Target, murein lipoprotein from Gammaproteobacteria: METNRKKEVLMMKKSVIALSMLSLLAAGCTSISKADFDALRSDVAAAKQAAQQANMNAQDAKAMSMRTDEKLNRMFRKAQMK

Starting binder, an 86-residue minibinder: SPPSLKEILRIIIKQVFIIVDIIHYISDKIIKIMKEINEIAEKLKESGGKDEELKEELKELKEELEELIKMNKKDMKELKELVALL

Predicted structure:
Amino acid sequence: METNRKKEVLMMKKSVIALSMLSLLAAGCTSISKADFDALRSDVAAAKQAAQQANMNAQDAKAMSMRTDEKLNRMFRKAQMK
Amino acid sequence: SPPSLKEILRIIIKQVFIIVDIIHYISDKIIKIMKEINEIAEKLKESGGKDEELKEELKELKEELEELIKMNKKDMKELKELVALL
């Protein structure tokens, strides 16, 4: 009984995914131009590259902050900023 | 009517660029504050560490720096989650 229910749920999930993919293909054939699809792919790539650059800038700022904290500790021997 | 996959992806892309702009702003401000901290630290060294007004300013800048780093960490986590949808 439980094994059959799990198989039915899994088959329903696969069917929903397949129907969604089929609907997308049908929409792509009639409602999505090649130019629109290529533009979207380009926009996705640009967003990923921008995210990588932001991550690098944030990591650089964090690394500089850690070095500054170390410098202050050495300069004041844990006299510490208040 | 429900939004298409194209519309959903464009919304996610827009949100990515907004968060990217915020991260760049916060990161640049962190660098600026660290330069101010270094300048004040040098002045304190020259005074033998006894200028209480400079100590207070340094403390305030360090607190602001810690908050900006925390904000950046949260935004980077959100950015990573959004990019994973693309």

The site is a long helical stretch of the target, with acidic Asp36 and Asp43 at one end, an alanine-rich middle, polar Ser65 and Thr68, and then hydrophobic Leu72, Met75 and Phe76. The binder lays two helices along it, the first supplying most of the contacts. All structures and binding outcomes here are computed predictions, with no affinity measurements behind them.

Design 1, Arg10Lys+Val20Ala+Lys45Glu+Ile69Val, is predicted to be deleterious relative to the start. Originally, binder Arg10 forms a salt bridge with target Asp43, while Val20 rests on target Ala50 and Ala54. Shortening Val20 could leave a gap, but the variant has no reliable pose and no substitution can be singled out. The start remains the parent sequence, the best so far, on which the next design is built.

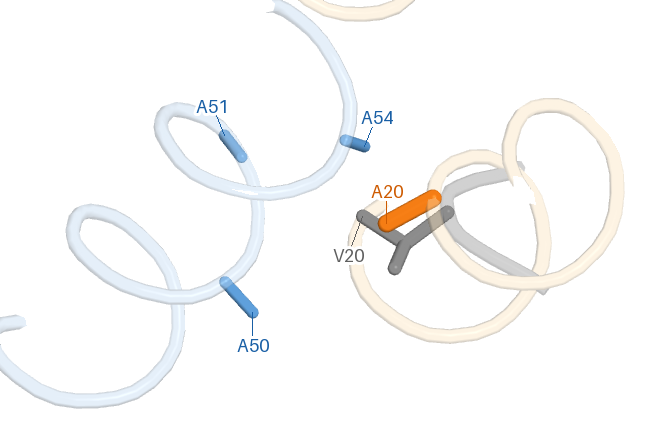
Val20Ala beside target Ala50, Ala51 and Ala54, with the old side chain gray, the new one orange and target residues blue. The close-ups each come from a single predicted structure, whose polar contacts are dashed; the description keeps to bonds found in a majority of the models.

Design 2, Asp28Ser, is predicted to be neutral and is not kept. Binder Asp28 only grazes target Asn57, and serine makes no lasting contact, so there seems little to lose.

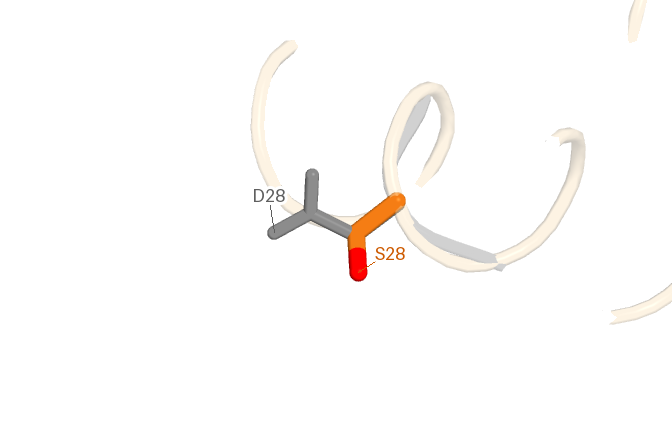
Asp28Ser, with no target residue near enough to draw.

Design 3, Lys55Leu+Lys59Gln+Ile69Asn+Val83Ile, is more likely to bind, by the model. On the second helix, Ile69 hardly reaches target Ser65, whereas asparagine hydrogen-bonds to it and packs against target Lys62. The longer Ile83 turns glancing contacts with target Lys48 and Ala51 into packing. These gains plausibly matter most, since binder positions 55 and 59 make no stable contact here. All four substitutions enter the parent sequence.

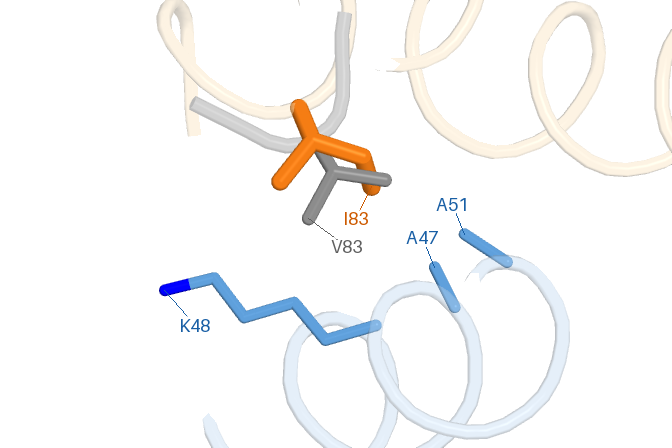
Val83Ile near target Ala47, Lys48 and Ala51.

Design 4, His24Asn+Lys45Glu, is predicted to be beneficial. On the first helix, Asn24 preserves histidine's packing on target Ala54 and hydrogen bond to Asn57. Glu45 lies against target Met75, which Lys45 no longer holds in design 3. Elsewhere, binder Val20 adds target Ala51, and the binder's loop residue Lys50 hydrogen-bonds to the backbone of target Ala79 and Met81. Both substitutions are carried forward, their separate effects unknown.

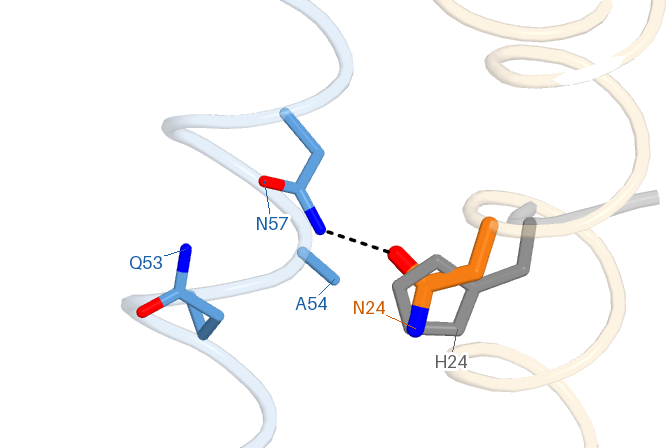
His24Asn with target Gln53, Ala54 and Asn57.

Lys62Asn makes design 5 less likely to bind, by the model. Binder Lys62 pairs its charge with target Asp69 and lays its long chain against Leu72 and Phe76. Asparagine manages only a hydrogen bond to Asp69, suggesting that charge and reach both count. Binder Lys50 also loses its backbone bonds, and Leu55 a contact it now makes with target Ala79. Lysine stays.

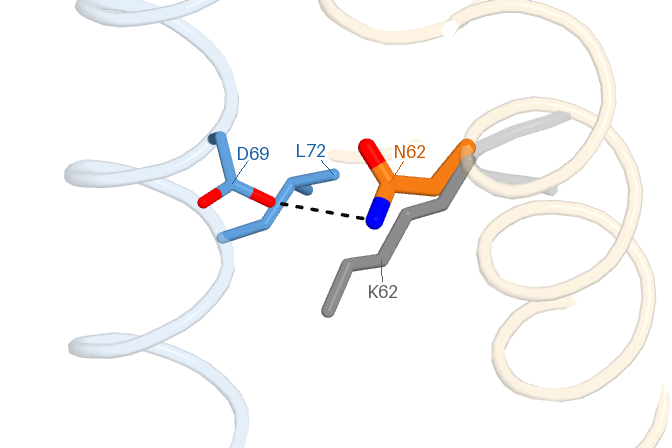
Lys62Asn facing target Asp69 and Leu72.

In design 6, Ala41Tyr is predicted to be deleterious and is dropped. Tyrosine retains alanine's contact with target Met75 and adds Lys71, yet binder Lys50 and Leu55 lose the same contacts near the target's end. The bulky ring may shift how the helices sit together.

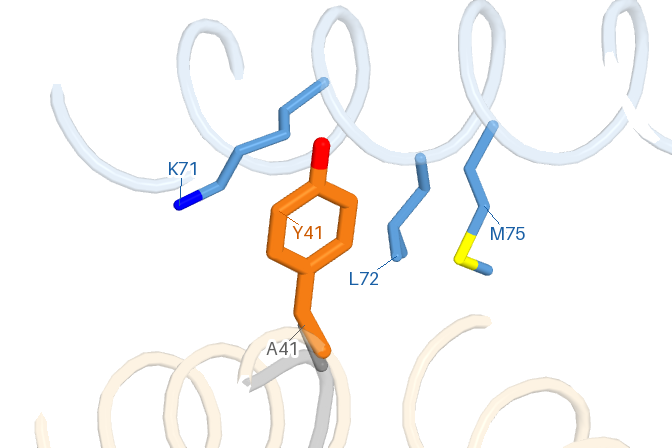
Ala41Tyr among target Lys71, Leu72 and Met75.

Design 7, Ile30Arg+Gln59Val, is predicted to be strongly deleterious. Arg30 still meets target Ala61, but puts a long, charged side chain on a small nonpolar one, a plausible cost. Val59 gives up a faint touch on target Phe76, and those Lys50 and Leu55 contacts vanish again. Blame cannot be divided, and neither substitution is kept.

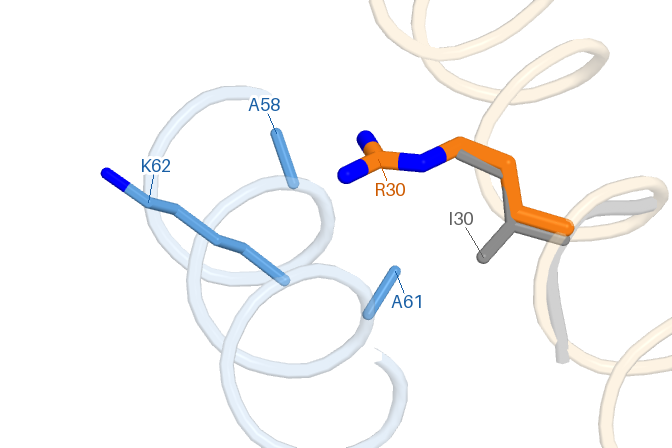
Ile30Arg near target Ala58, Ala61 and Lys62.

By the model, design 8, Ile13Tyr+Phe17Ile+Glu45Thr+Leu86Met, is far less likely to bind. Every replaced residue packs against the target: Ile13 on Asp43 and Val44, Phe17 on Ala46, Ala47 and Ala50, Glu45 on Met75, and Leu86 on Val44. Reshaping so much surface may spoil the fit, though no dependable pose shows how. The parent sequence stands.

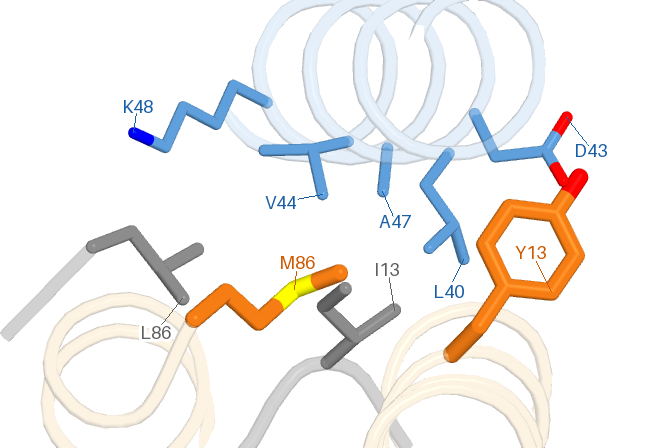
Ile13Tyr+Leu86Met around target Leu40, Asp43, Val44, Ala47 and Lys48.

Met34Asn, design 9, is predicted to be beneficial. Binder Met34 packs against target Met64, Ser65 and Thr68. Asparagine keeps the Met64 contact and hydrogen-bonds to Ser65 and Thr68, so an amide appears to suit this hydroxyl-bearing patch better. This lone substitution earns the credit and joins the parent sequence.

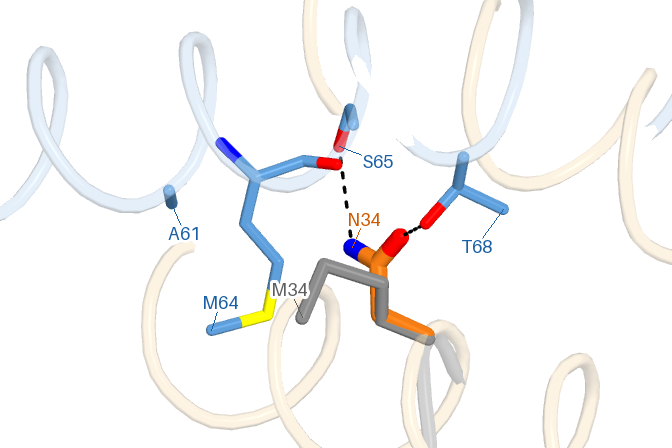
Met34Asn with target Ala61, Met64, Ser65 and Thr68.

For design 10, Ile13Asn+Gln15Glu, the prediction is deleterious. Asn13 hydrogen-bonds to the backbone of target Asp43 but abandons isoleucine's packing on Val44, probably a poor exchange. Glu15 newly touches target Met12, and binder Lys50 loses its bond to target Met81, so the cause is not isolated. The pair is discarded.

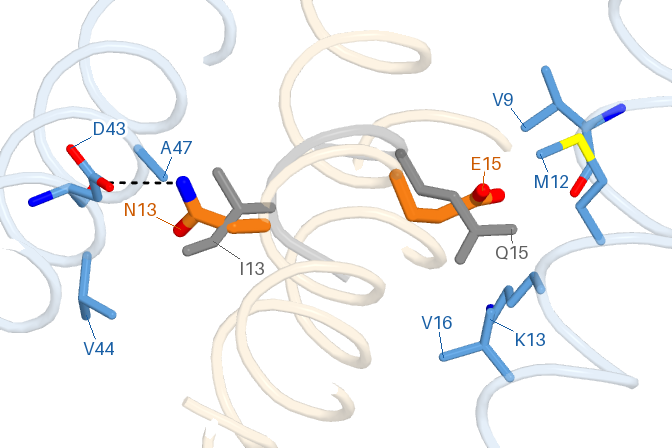
Ile13Asn+Gln15Glu with target residues including Met12, Asp43 and Val44.

Design 11, Ile12Thr, is about as likely to bind as the parent sequence, by the model, and is not adopted. Neither side chain steadily engages the target, and added packing of binder Lys6 on target Asp36 brings no evident benefit.

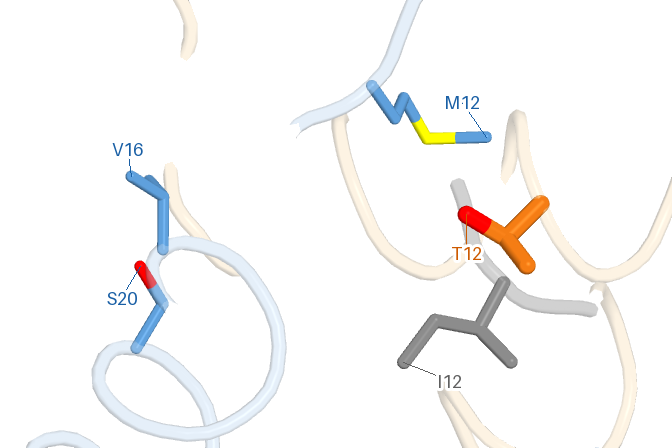
Ile12Thr with target Met12, Val16 and Ser20.

Ile30Phe is predicted to be deleterious in design 12. The ring keeps isoleucine's contact with target Ala61 and spreads onto Ser65, which loses its hydrogen bond to binder Asn69. A larger residue here may crowd its neighbors, so isoleucine stays.

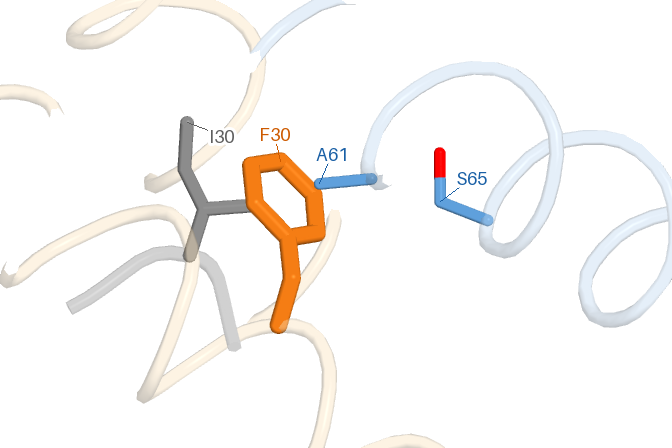
Ile30Phe against target Ala61 and Ser65.

Design 13, Ile8Asn+Ile26Lys+Ile31Phe+Asn34Met, is much less likely to bind, by the model, and is set aside. Restoring methionine removes the hydrogen bonds to target Ser65 and Thr68, which design 9 suggests is costly. Phe31 may add crowding as it extends from target Met64 onto Asp60 and Ala61. Binder positions 8 and 26 make little or no contact.

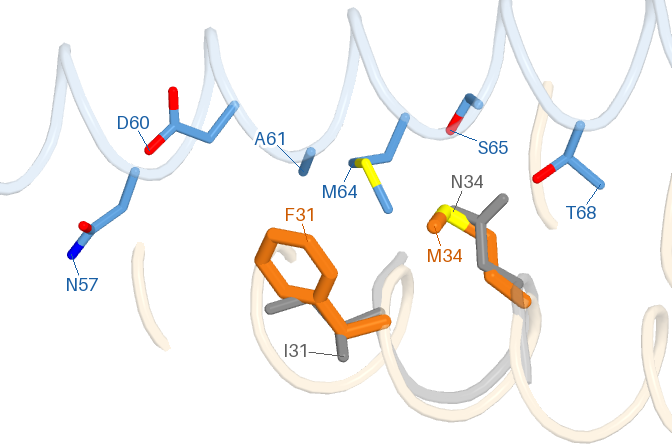
Asn34Met+Ile31Phe near target Asp60, Ala61, Met64, Ser65 and Thr68.

Design 14, Ile8Tyr+Asn34Thr+Ile37Tyr+Gln59Ile, is predicted to be deleterious. Thr34, although polar, does not reproduce asparagine's hydrogen bonds, perhaps for lack of reach. Tyr37 bonds to the backbone of target Thr68 but loses isoleucine's packing on Leu72. Among other shifts, binder Glu45 gains a salt bridge to target Lys78, while binder Asn38 loses a bond to target Lys71. No single cause emerges, and nothing is retained.

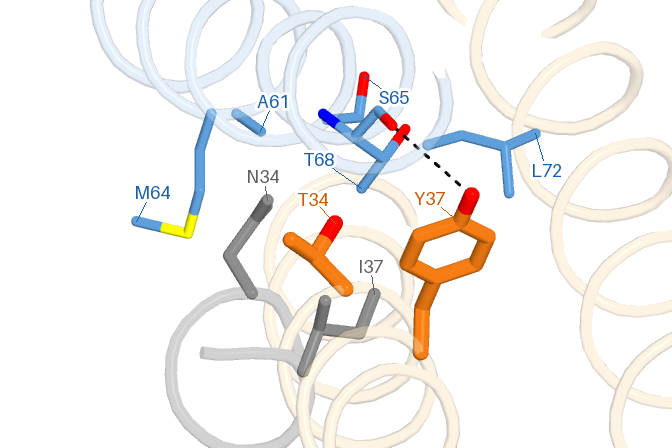
Asn34Thr+Ile37Tyr beside target Met64, Ser65, Thr68 and Leu72.

Glu66Gly, design 15, is predicted to be neutral and is not kept. It removes a negative charge close to target Asp69, but glycine's poor helix propensity may cancel any relief.

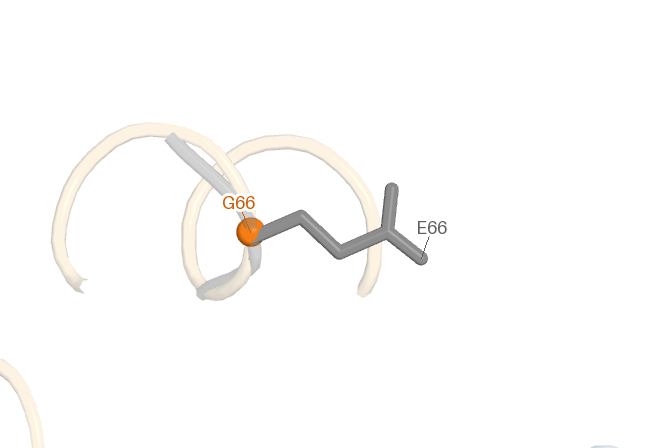
Glu66Gly, with no target residue within drawing range.

The model finds design 16, Ile22Met, neutral. Neither residue holds a contact with the target, and the parent sequence is unchanged.

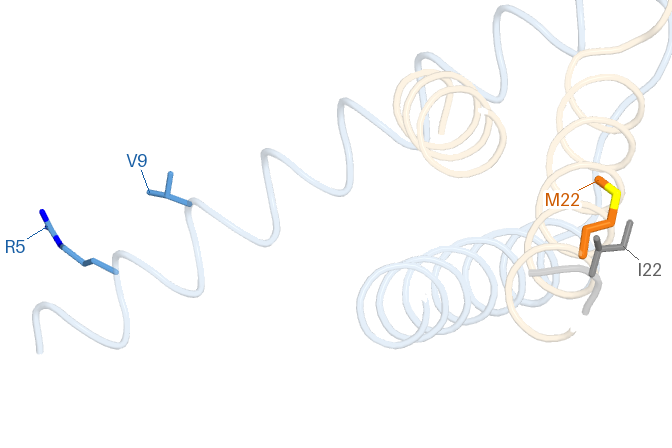
Ile22Met with target Arg5 and Val9.

In design 17, Ile18Trp+Leu85Lys is predicted to be neutral and is not adopted. Binder position 18 has no stable contact either way. Lys85 loses leucine's packing on target Ile17, suggesting that this outlying contact matters little.

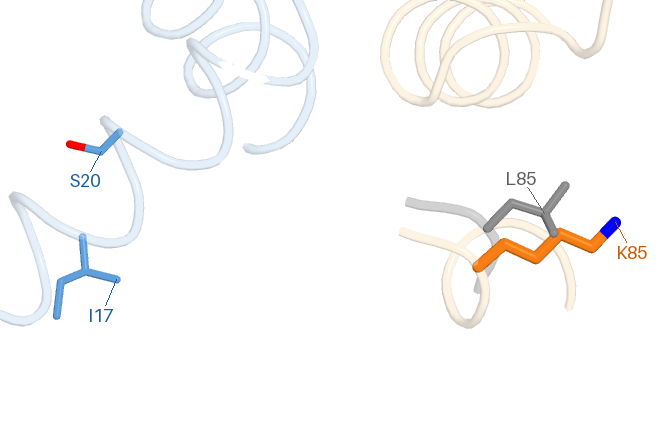
Leu85Lys near target Ile17 and Ser20.

The best overall is design 9, carrying His24Asn+Met34Asn+Lys45Glu+Lys55Leu+Lys59Gln+Ile69Asn+Val83Ile. By the model, it is far more likely to bind than the start, and its interface is confidently predicted.

Its sequence: SPPSLKEILRIIIKQVFIIVDIINYISDKIIKINKEINEIAEKLEESGGKDEELLEELQELKEELEELNKMNKKDMKELKELIALL

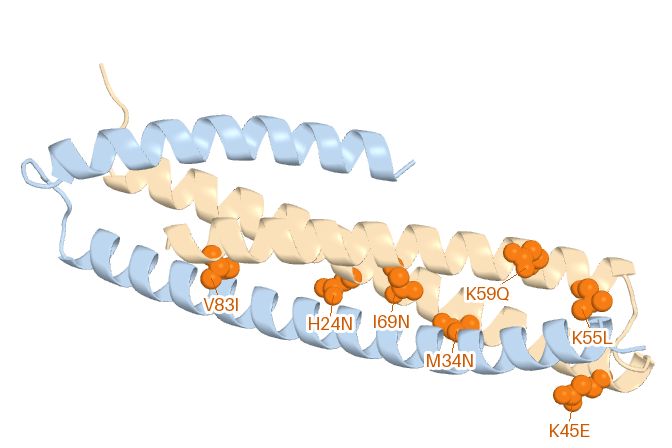
The whole final complex, with the target pale blue, the binder pale orange and side chains that differ from the start as orange spheres.

The predictions favor a binder whose chemistry follows the target helix. Nonpolar binder residues Ile13, Phe17, Val20, Ile30 and Ile83 cover target Val44 and the alanine-rich middle, while Ile37 and a small Ala41 meet target Leu72 and Met75. Where the target offers Asn57, Ser65 and Thr68, the favored binder has hydrogen-bonding asparagines at 24, 34 and 69, with the clearest evidence at 34. A long, positive side chain at binder position 62 suits target Asp69, and binder Lys50 reaches the backbone near the target's end.

The predictions argue against extra bulk at binder positions 30 and 41, a short neutral residue at 62, and losing the amide at 34. Replacing Ile13 also looks unfavorable, although it is changed only in combination. Binder positions 12, 18, 22, 28, 66 and 85 tolerate the substitutions tried, with no predicted gain.